Student: What surface does this nanobody cover on its target, ATP-dependent DNA helicase II from Actinomycetota, or perhaps one domain of it?

Target: MKPRASGQRRVIPGSPFNVPDPGPGESYDIDDQVVHDRHGLGRVIEKTGDHEVVVNFGSTCRRIPLPSTKLTKL

Starting nanobody: QVQLQESGGGLVQPGGSLRLSCAASGRIFSNYAMSWFRQAPGKEREFVATALQSGDNTFYADSVQGRFTVSRDNAKNTVYLQMNSLKPEDTAVYYCAINEFPSRRTIGVYWGQGTQVTVSS

Folding the sequences together gives this model.
């Protein structure tokens, strides 16, 4: 693990480029049980590096780009 | 074969409460997660809440957290959704769903027929 230097930058009001890069999101593995804010309970069935998972929600499978604020590992 | 029957929907004023029920028949579903979804006109069906098989583990969509409570009575094969502090944006057809725990190759999802909830002045 590599600590970031202070994650805050001087903020210029109204400028979106001052927002820090998102850090690494939650890490997911195949077979993890997850819940999605819109799609409900699912299981990770595929993983493409750290950029995307495929989740089987039962009636549908969906590709979810990572990181995602809508996905929670159980 | 599983049949799900939702009930308890209706018309209610903003700030009111309703309690939905979903009775399952055709199998004992204590080994299954039970979920509520909703669909408003012109929108995709969206997750509302889930109770895992023990009933102690519950999860909610952000939009209903703190207002809705999912519970289950495994002896009656029934899941409930207590909806408090209802808002017009909660207007939708509410569906019950039963999930077998997902596997890599198959996930069984069974849906009810839905019950209408309308929140309007």
């Amino acid at each position: 693990m590599k600590p970031r230097a202070s994650g805050q930058r001087r903020v210029i009001p109204g400028s979106p480029f001052n927002v820090p890069d998102p850090g690494p999101g939650e890490s997911y593995d195949i077979d993890d049980q997850v819940v999605h804010d819109r799609h409900g309970l699912g299981r990770v069935i595929e993983k493409t590096g750290d950029h995307e998972v495929v989740v089987n929600f039962g009636s549908t499978c969906r590709r979810i780009p990572l990181p995602s604020t809508k996905l929670t590992k159980l | 074969q599983v049949q799900l029957q939702e009930s308890g929907g209706g018309l209610v004023q903003p700030g009111g409460s309703l309690r939905l029920s979903c009775a399952a028949s055709g199998r004992i579903f204590s080994n299954y997660a039970m979920s509520w979804f909703r669909q408003a006109p012109g929108k995709e069906r969206e997750f509302v809440a889930t109770a895992l098989q023990s009933g102690d583990n519950t999860f909610y969509a952000d939009s209903v957290q703190g207002r809705f409570t999912v519970s289950r009575d495994n002896a009656k094969n029934t899941v409930y959704l207590q909806m408090n502090s209802l808002k017009p944006e909660d207007t939708a057809v509410y569906y019950c769903a039963i999930n077998e725990f997902p596997s890599r190759r198959t996930i069984g999802v069974y849906w009810g027929q839905g019950t209408q909830v309308t929140v309007s002045s």

Tutor: It covers strands carrying the target's V35 and L41, and loops around R38 and G58, using both CDRs and framework. Numbering is sequential along each chain, not an antibody scheme. All structures and binding effects here are computed rather than measured.

Student: What do the binder changes F59G, F101Y and R104M do? F59 touches the target's V35 and L74, F101 touches Q33, and R104 forms a salt bridge with D31.

Tutor: Predicted affinity decreases sharply, and the starting design stays. No reliable pose emerges, but removing a ring and a charge pair could plausibly cost that much.

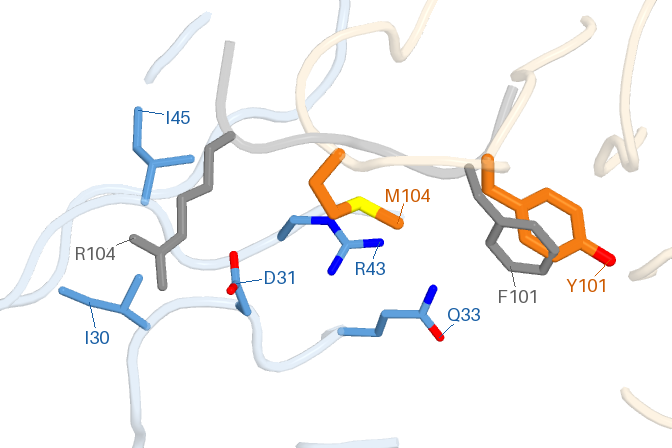
R104M and F101Y overlaid on the earlier pose near target D31 and Q33, with old side chains gray, new ones orange and target residues blue. Here and below, any dashes link polar atoms that lie close in one sampled model; some don't hold up in repeat predictions, and the text doesn't count them.

Student: How about N99H, S103T and V109I in CDR3? The old residues meet the target's L41, R43 (faintly) and G58, respectively.

Tutor: Predicted affinity increases, making this the best design so far. Each keeps its partner, and binder R105 gains a salt bridge to target D31. Larger side chains may fit more snugly, though none can be credited alone.

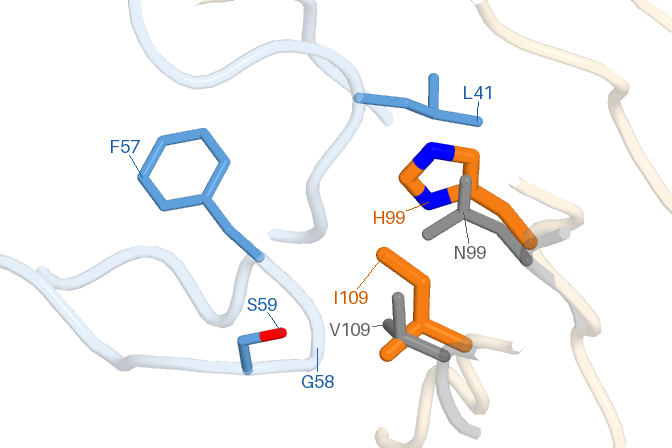
V109I and N99H with target L41 and G58.

Student: And adding A33P, L52M and N57R? A33 grazes the target's L41, L52 touches L41 and L74, and N57 has no steady partner.

Tutor: The variant is superior by the score, so all three carry forward. P33 now rests on target L41, M52 keeps only L74, and R57 brushes L74. Better coverage of these leucines may outweigh the loss of R105's salt bridge and a backbone hydrogen bond from R104.

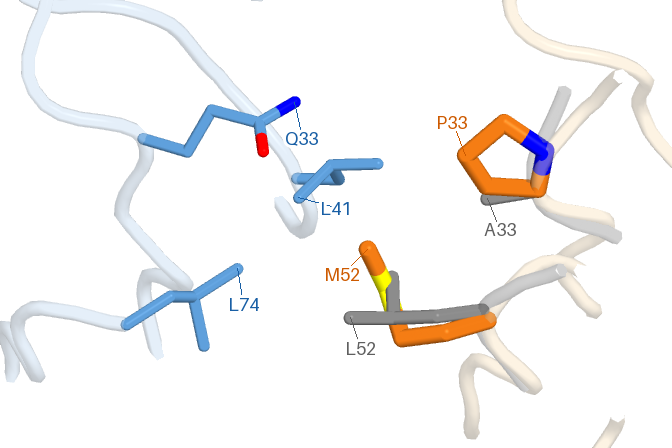
L52M and A33P with target L41 and L74.

Student: What about I28D, P102I and G108E, where no old residue steadily touches the target?

Tutor: Together they are predicted to be helpful, giving a new best design so far. The new residues make no steady contact either, so any effect seems indirect. Binder T103 gains a backbone hydrogen bond to target R43, while F101 settles against Q33 and R57 against L74, although I107 and I109 lose some contact.

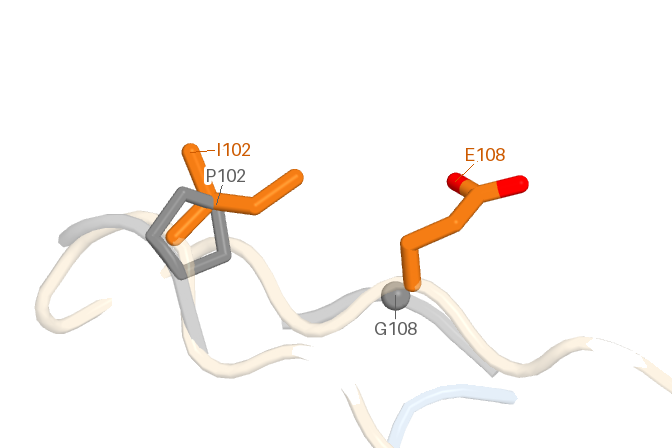
P102I and G108E, with no target residue close enough to draw.

Student: From there, what of F101L, R104V and I109T? F101 lies against the target's Q33, L41 and R43, R104 against I30 and D31, and I109 against G58.

Tutor: They are predicted to destabilize the complex greatly and are dropped. L101 and T109 only skim the target, and V104 touches D31 without a salt bridge. Lost bulk and charge probably both matter.

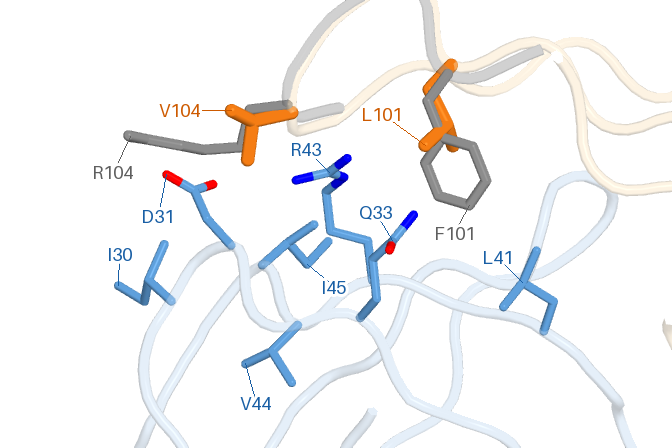
R104V and F101L with target D31, Q33 and R43.

Student: And the conservative set F101Y, R105K and I107V? Besides F101's contacts, R105 touches the target's I45 and makes a backbone hydrogen bond to N56, while I107 covers N56 and G58.

Tutor: This is inferior by the score to the best design so far. Y101 hydrogen-bonds to the target backbone at L41 and N56, but K105 leaves I45 and V107 leaves N56. The new bonds apparently do not repay the lost packing.

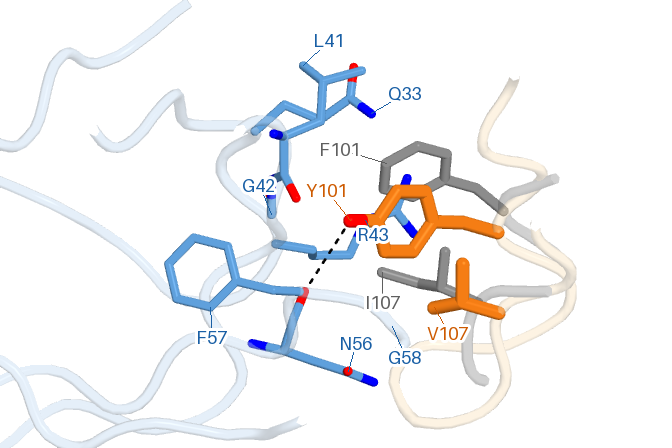
F101Y and I107V with target L41, N56 and G58.

Student: What if M52L and H99N restore starting residues, alongside T106G? M52 touches the target's L74, H99 touches L41, and T106 grazes N56.

Tutor: Predicted affinity decreases steeply. All three keep their partners, so the contacts explain little, though binder I109 leaves target G58. Glycine may loosen CDR3.

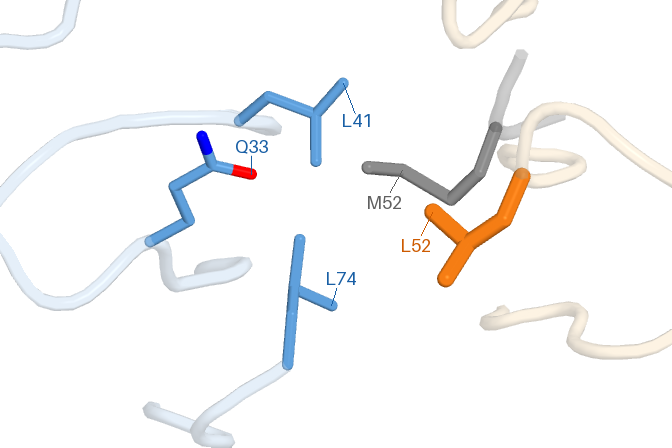
M52L with target L41 and L74.

Student: How do R57S, F59K and F101L fare? R57 and F59 share the target's L74, F59 also meets V35, and F101 spans Q33, L41 and R43.

Tutor: They are predicted to be very damaging. S57 loses contact, L101 retains only target R43, and K59 keeps its partners but brings charge to a hydrophobic patch. Losing the aromatic rings is a likely cause.

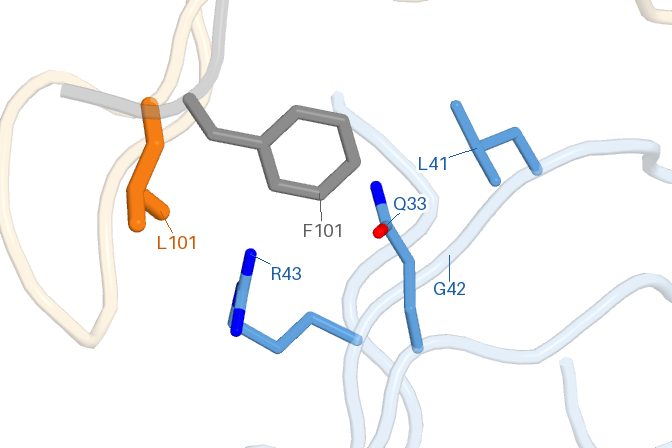
F101L with target Q33, L41 and R43.

Student: And P33L, T103R and R104P? P33 sits on the target's L41, T103 has its backbone bond to R43, and R104 pairs with D31.

Tutor: The set is predicted to be harmful. L33 still meets target L41, but R103 loses the hydrogen bond and P104 the salt bridge, which may explain it. The binder's F37 and F47 also leave target H39.

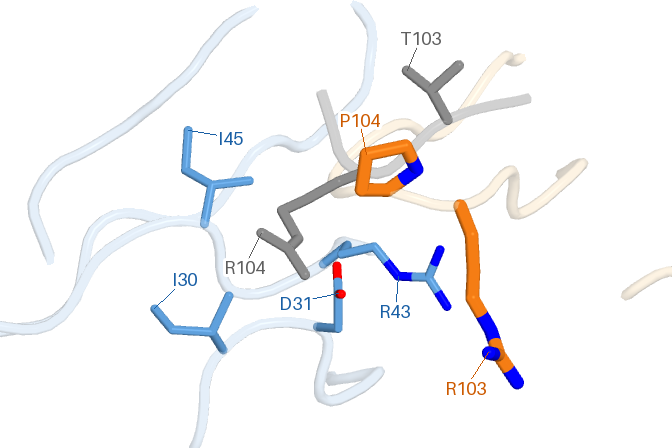
R104P and T103R with target D31 and R43.

Student: What about P33F, F59L and I107T? The old residues cover the target's L41, V35 with L74, and N56 with G58, respectively.

Tutor: By the score, this variant is far inferior. F33 additionally reaches target L74, but L59 and R57 lose it, and T107 keeps only G58. A ring at 33 seemingly cannot make up for smaller residues at 59 and 107.

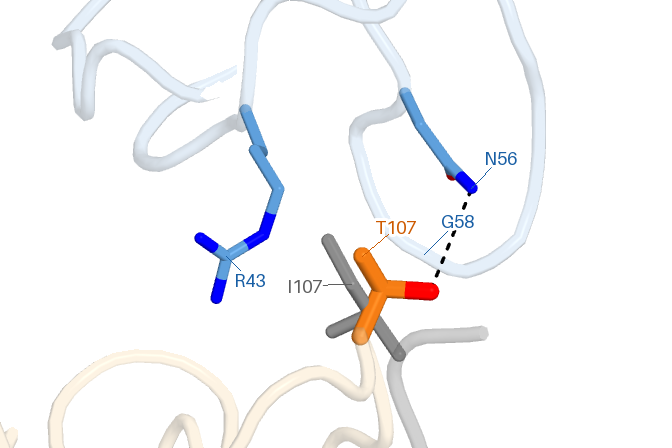
I107T with target N56 and G58.

Student: And H99K, R104T and I107W? H99 meets the target's L41, R104 meets I30 and D31, and I107 meets N56 and G58.

Tutor: A large decrease in affinity is predicted, with no dependable pose. Threonine cannot form the salt bridge and tryptophan may crowd the target's loop, but that is conjecture.

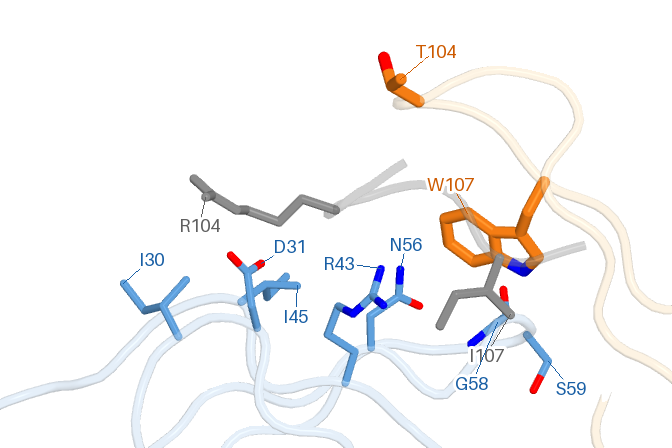
I107W and R104T overlaid on the earlier pose near target D31, N56 and G58.

Student: What happens with R105S, I107N and I109L? These positions line the target's I45, N56 and G58.

Tutor: They are predicted to destabilize the complex severely. N107 adds a hydrogen bond to target N56 and L109 stays on G58, but S105 loses steady contact. Serine is probably too short to replace arginine.

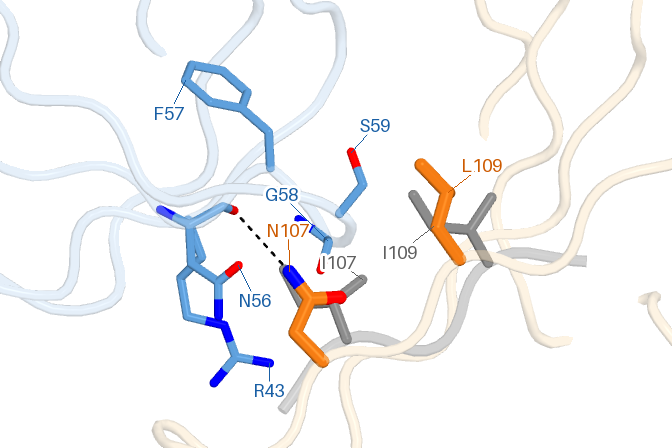
I107N and I109L with target N56 and G58.

Student: And F59W, R105Q and I109S? F59 covers the target's V35 and L74, R105 meets I45 and N56, and I109 meets G58.

Tutor: Predicted affinity decreases. W59 keeps its partners and adds target T72, but Q105 leaves I45 and S109 disengages. The CDR3 losses could mask any benefit from tryptophan.

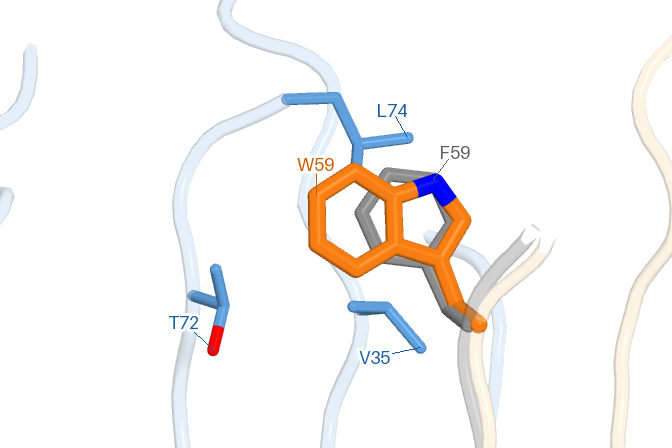
F59W with target V35, T72 and L74.

Student: What about M52F, H99F and I109F, at positions facing the target's L74, L41 and G58?

Tutor: The combination is predicted to be highly damaging. Its placement is too uncertain to read contacts from, though the rigid rings may simply not fit.

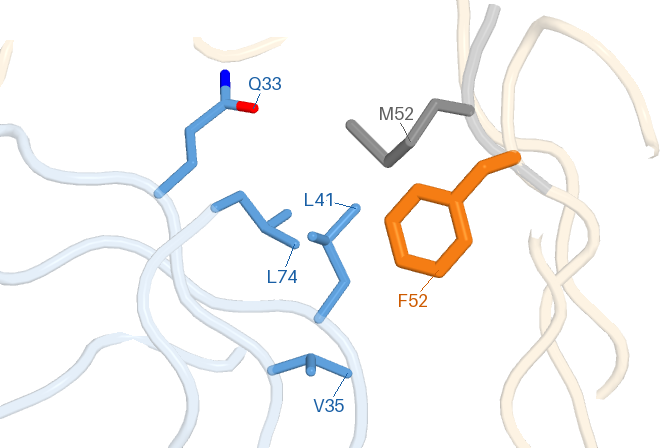
M52F with target L41 and L74.

Student: And F59A, R104G and R105K? F59 touches the target's V35 and L74, R104 pairs with D31, and R105 meets I45 and N56.

Tutor: Predicted affinity decreases markedly. K105 retains its partners and hydrogen-bonds to the backbone of target I45, while G104 makes a backbone bond to R43. However, A59 loses L74 and the D31 salt bridge disappears, which probably outweighs those gains.

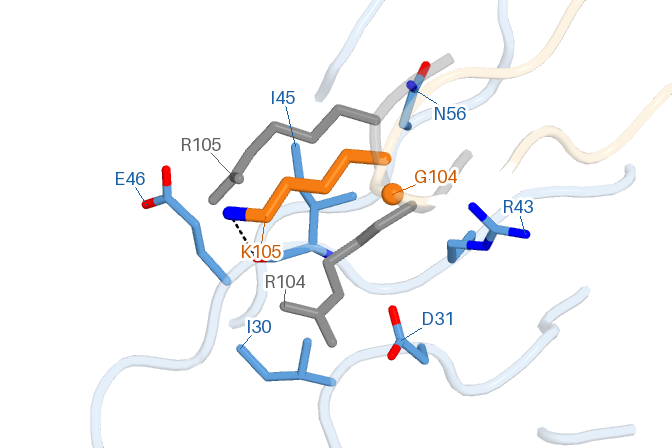
R105K and R104G with target D31, I45 and N56.

Student: How about R57Q, F101Y and I109V? R57 touches the target's L74, F101 touches Q33, L41 and R43, and I109 touches G58.

Tutor: These changes are predicted to be harmful. Y101 hydrogen-bonds to target Q33 and V109 stays on G58, but Q57 has no steady partner. Thinner packing may be responsible.

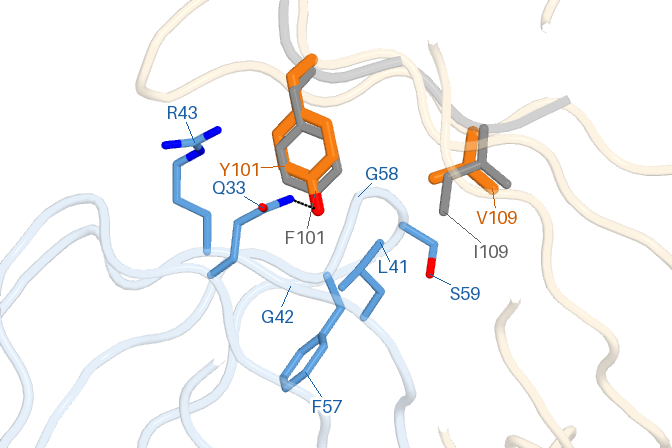
F101Y and I109V with target Q33, L41 and G58.

Student: Which design is best overall, and what does this target want?

Tutor: It carries I28D, A33P, L52M, N57R, N99H, P102I, S103T, G108E and V109I, and is far superior to the start by the score, with a confidently predicted interface.

Final nanobody: QVQLQESGGGLVQPGGSLRLSCAASGRDFSNYPMSWFRQAPGKEREFVATAMQSGDRTFYADSVQGRFTVSRDNAKNTVYLQMNSLKPEDTAVYYCAIHEFITRRTIEIYWGQGTQVTVSS

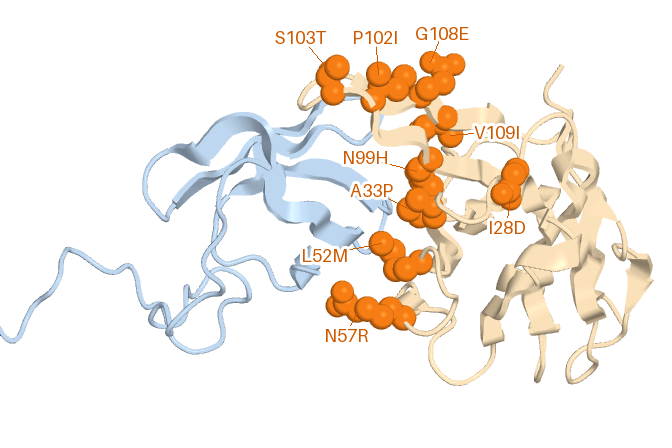
The whole final complex, with the target pale blue, the binder pale orange and side chains that differ from the start as orange spheres.

Tutor: The predictions favor covering the target's hydrophobic residues: binder F59 on V35 and L74, M52 and R57 on L74, and P33, H99 and F101 on L41. In CDR3 they also favor R104 against target D31, R105 along I45, T103's backbone bond to R43, and isoleucines at 107 and 109 over G58. In the framework, F37 and F47 hold the target's D37 to G40 loop, while E46 and D62 pair with its R38 and K70; replacements there are untested.

Because changes come in groups, individual preferences remain inferences. Still, the predictions disfavor losing the ring at 59 or 101, removing the charge at 104, shortening 105, making 107 or 109 polar, and placing phenylalanines at 52, 99 and 109 together. Even the extra hydrogen bonds of tyrosine at 101 never come with a predicted gain.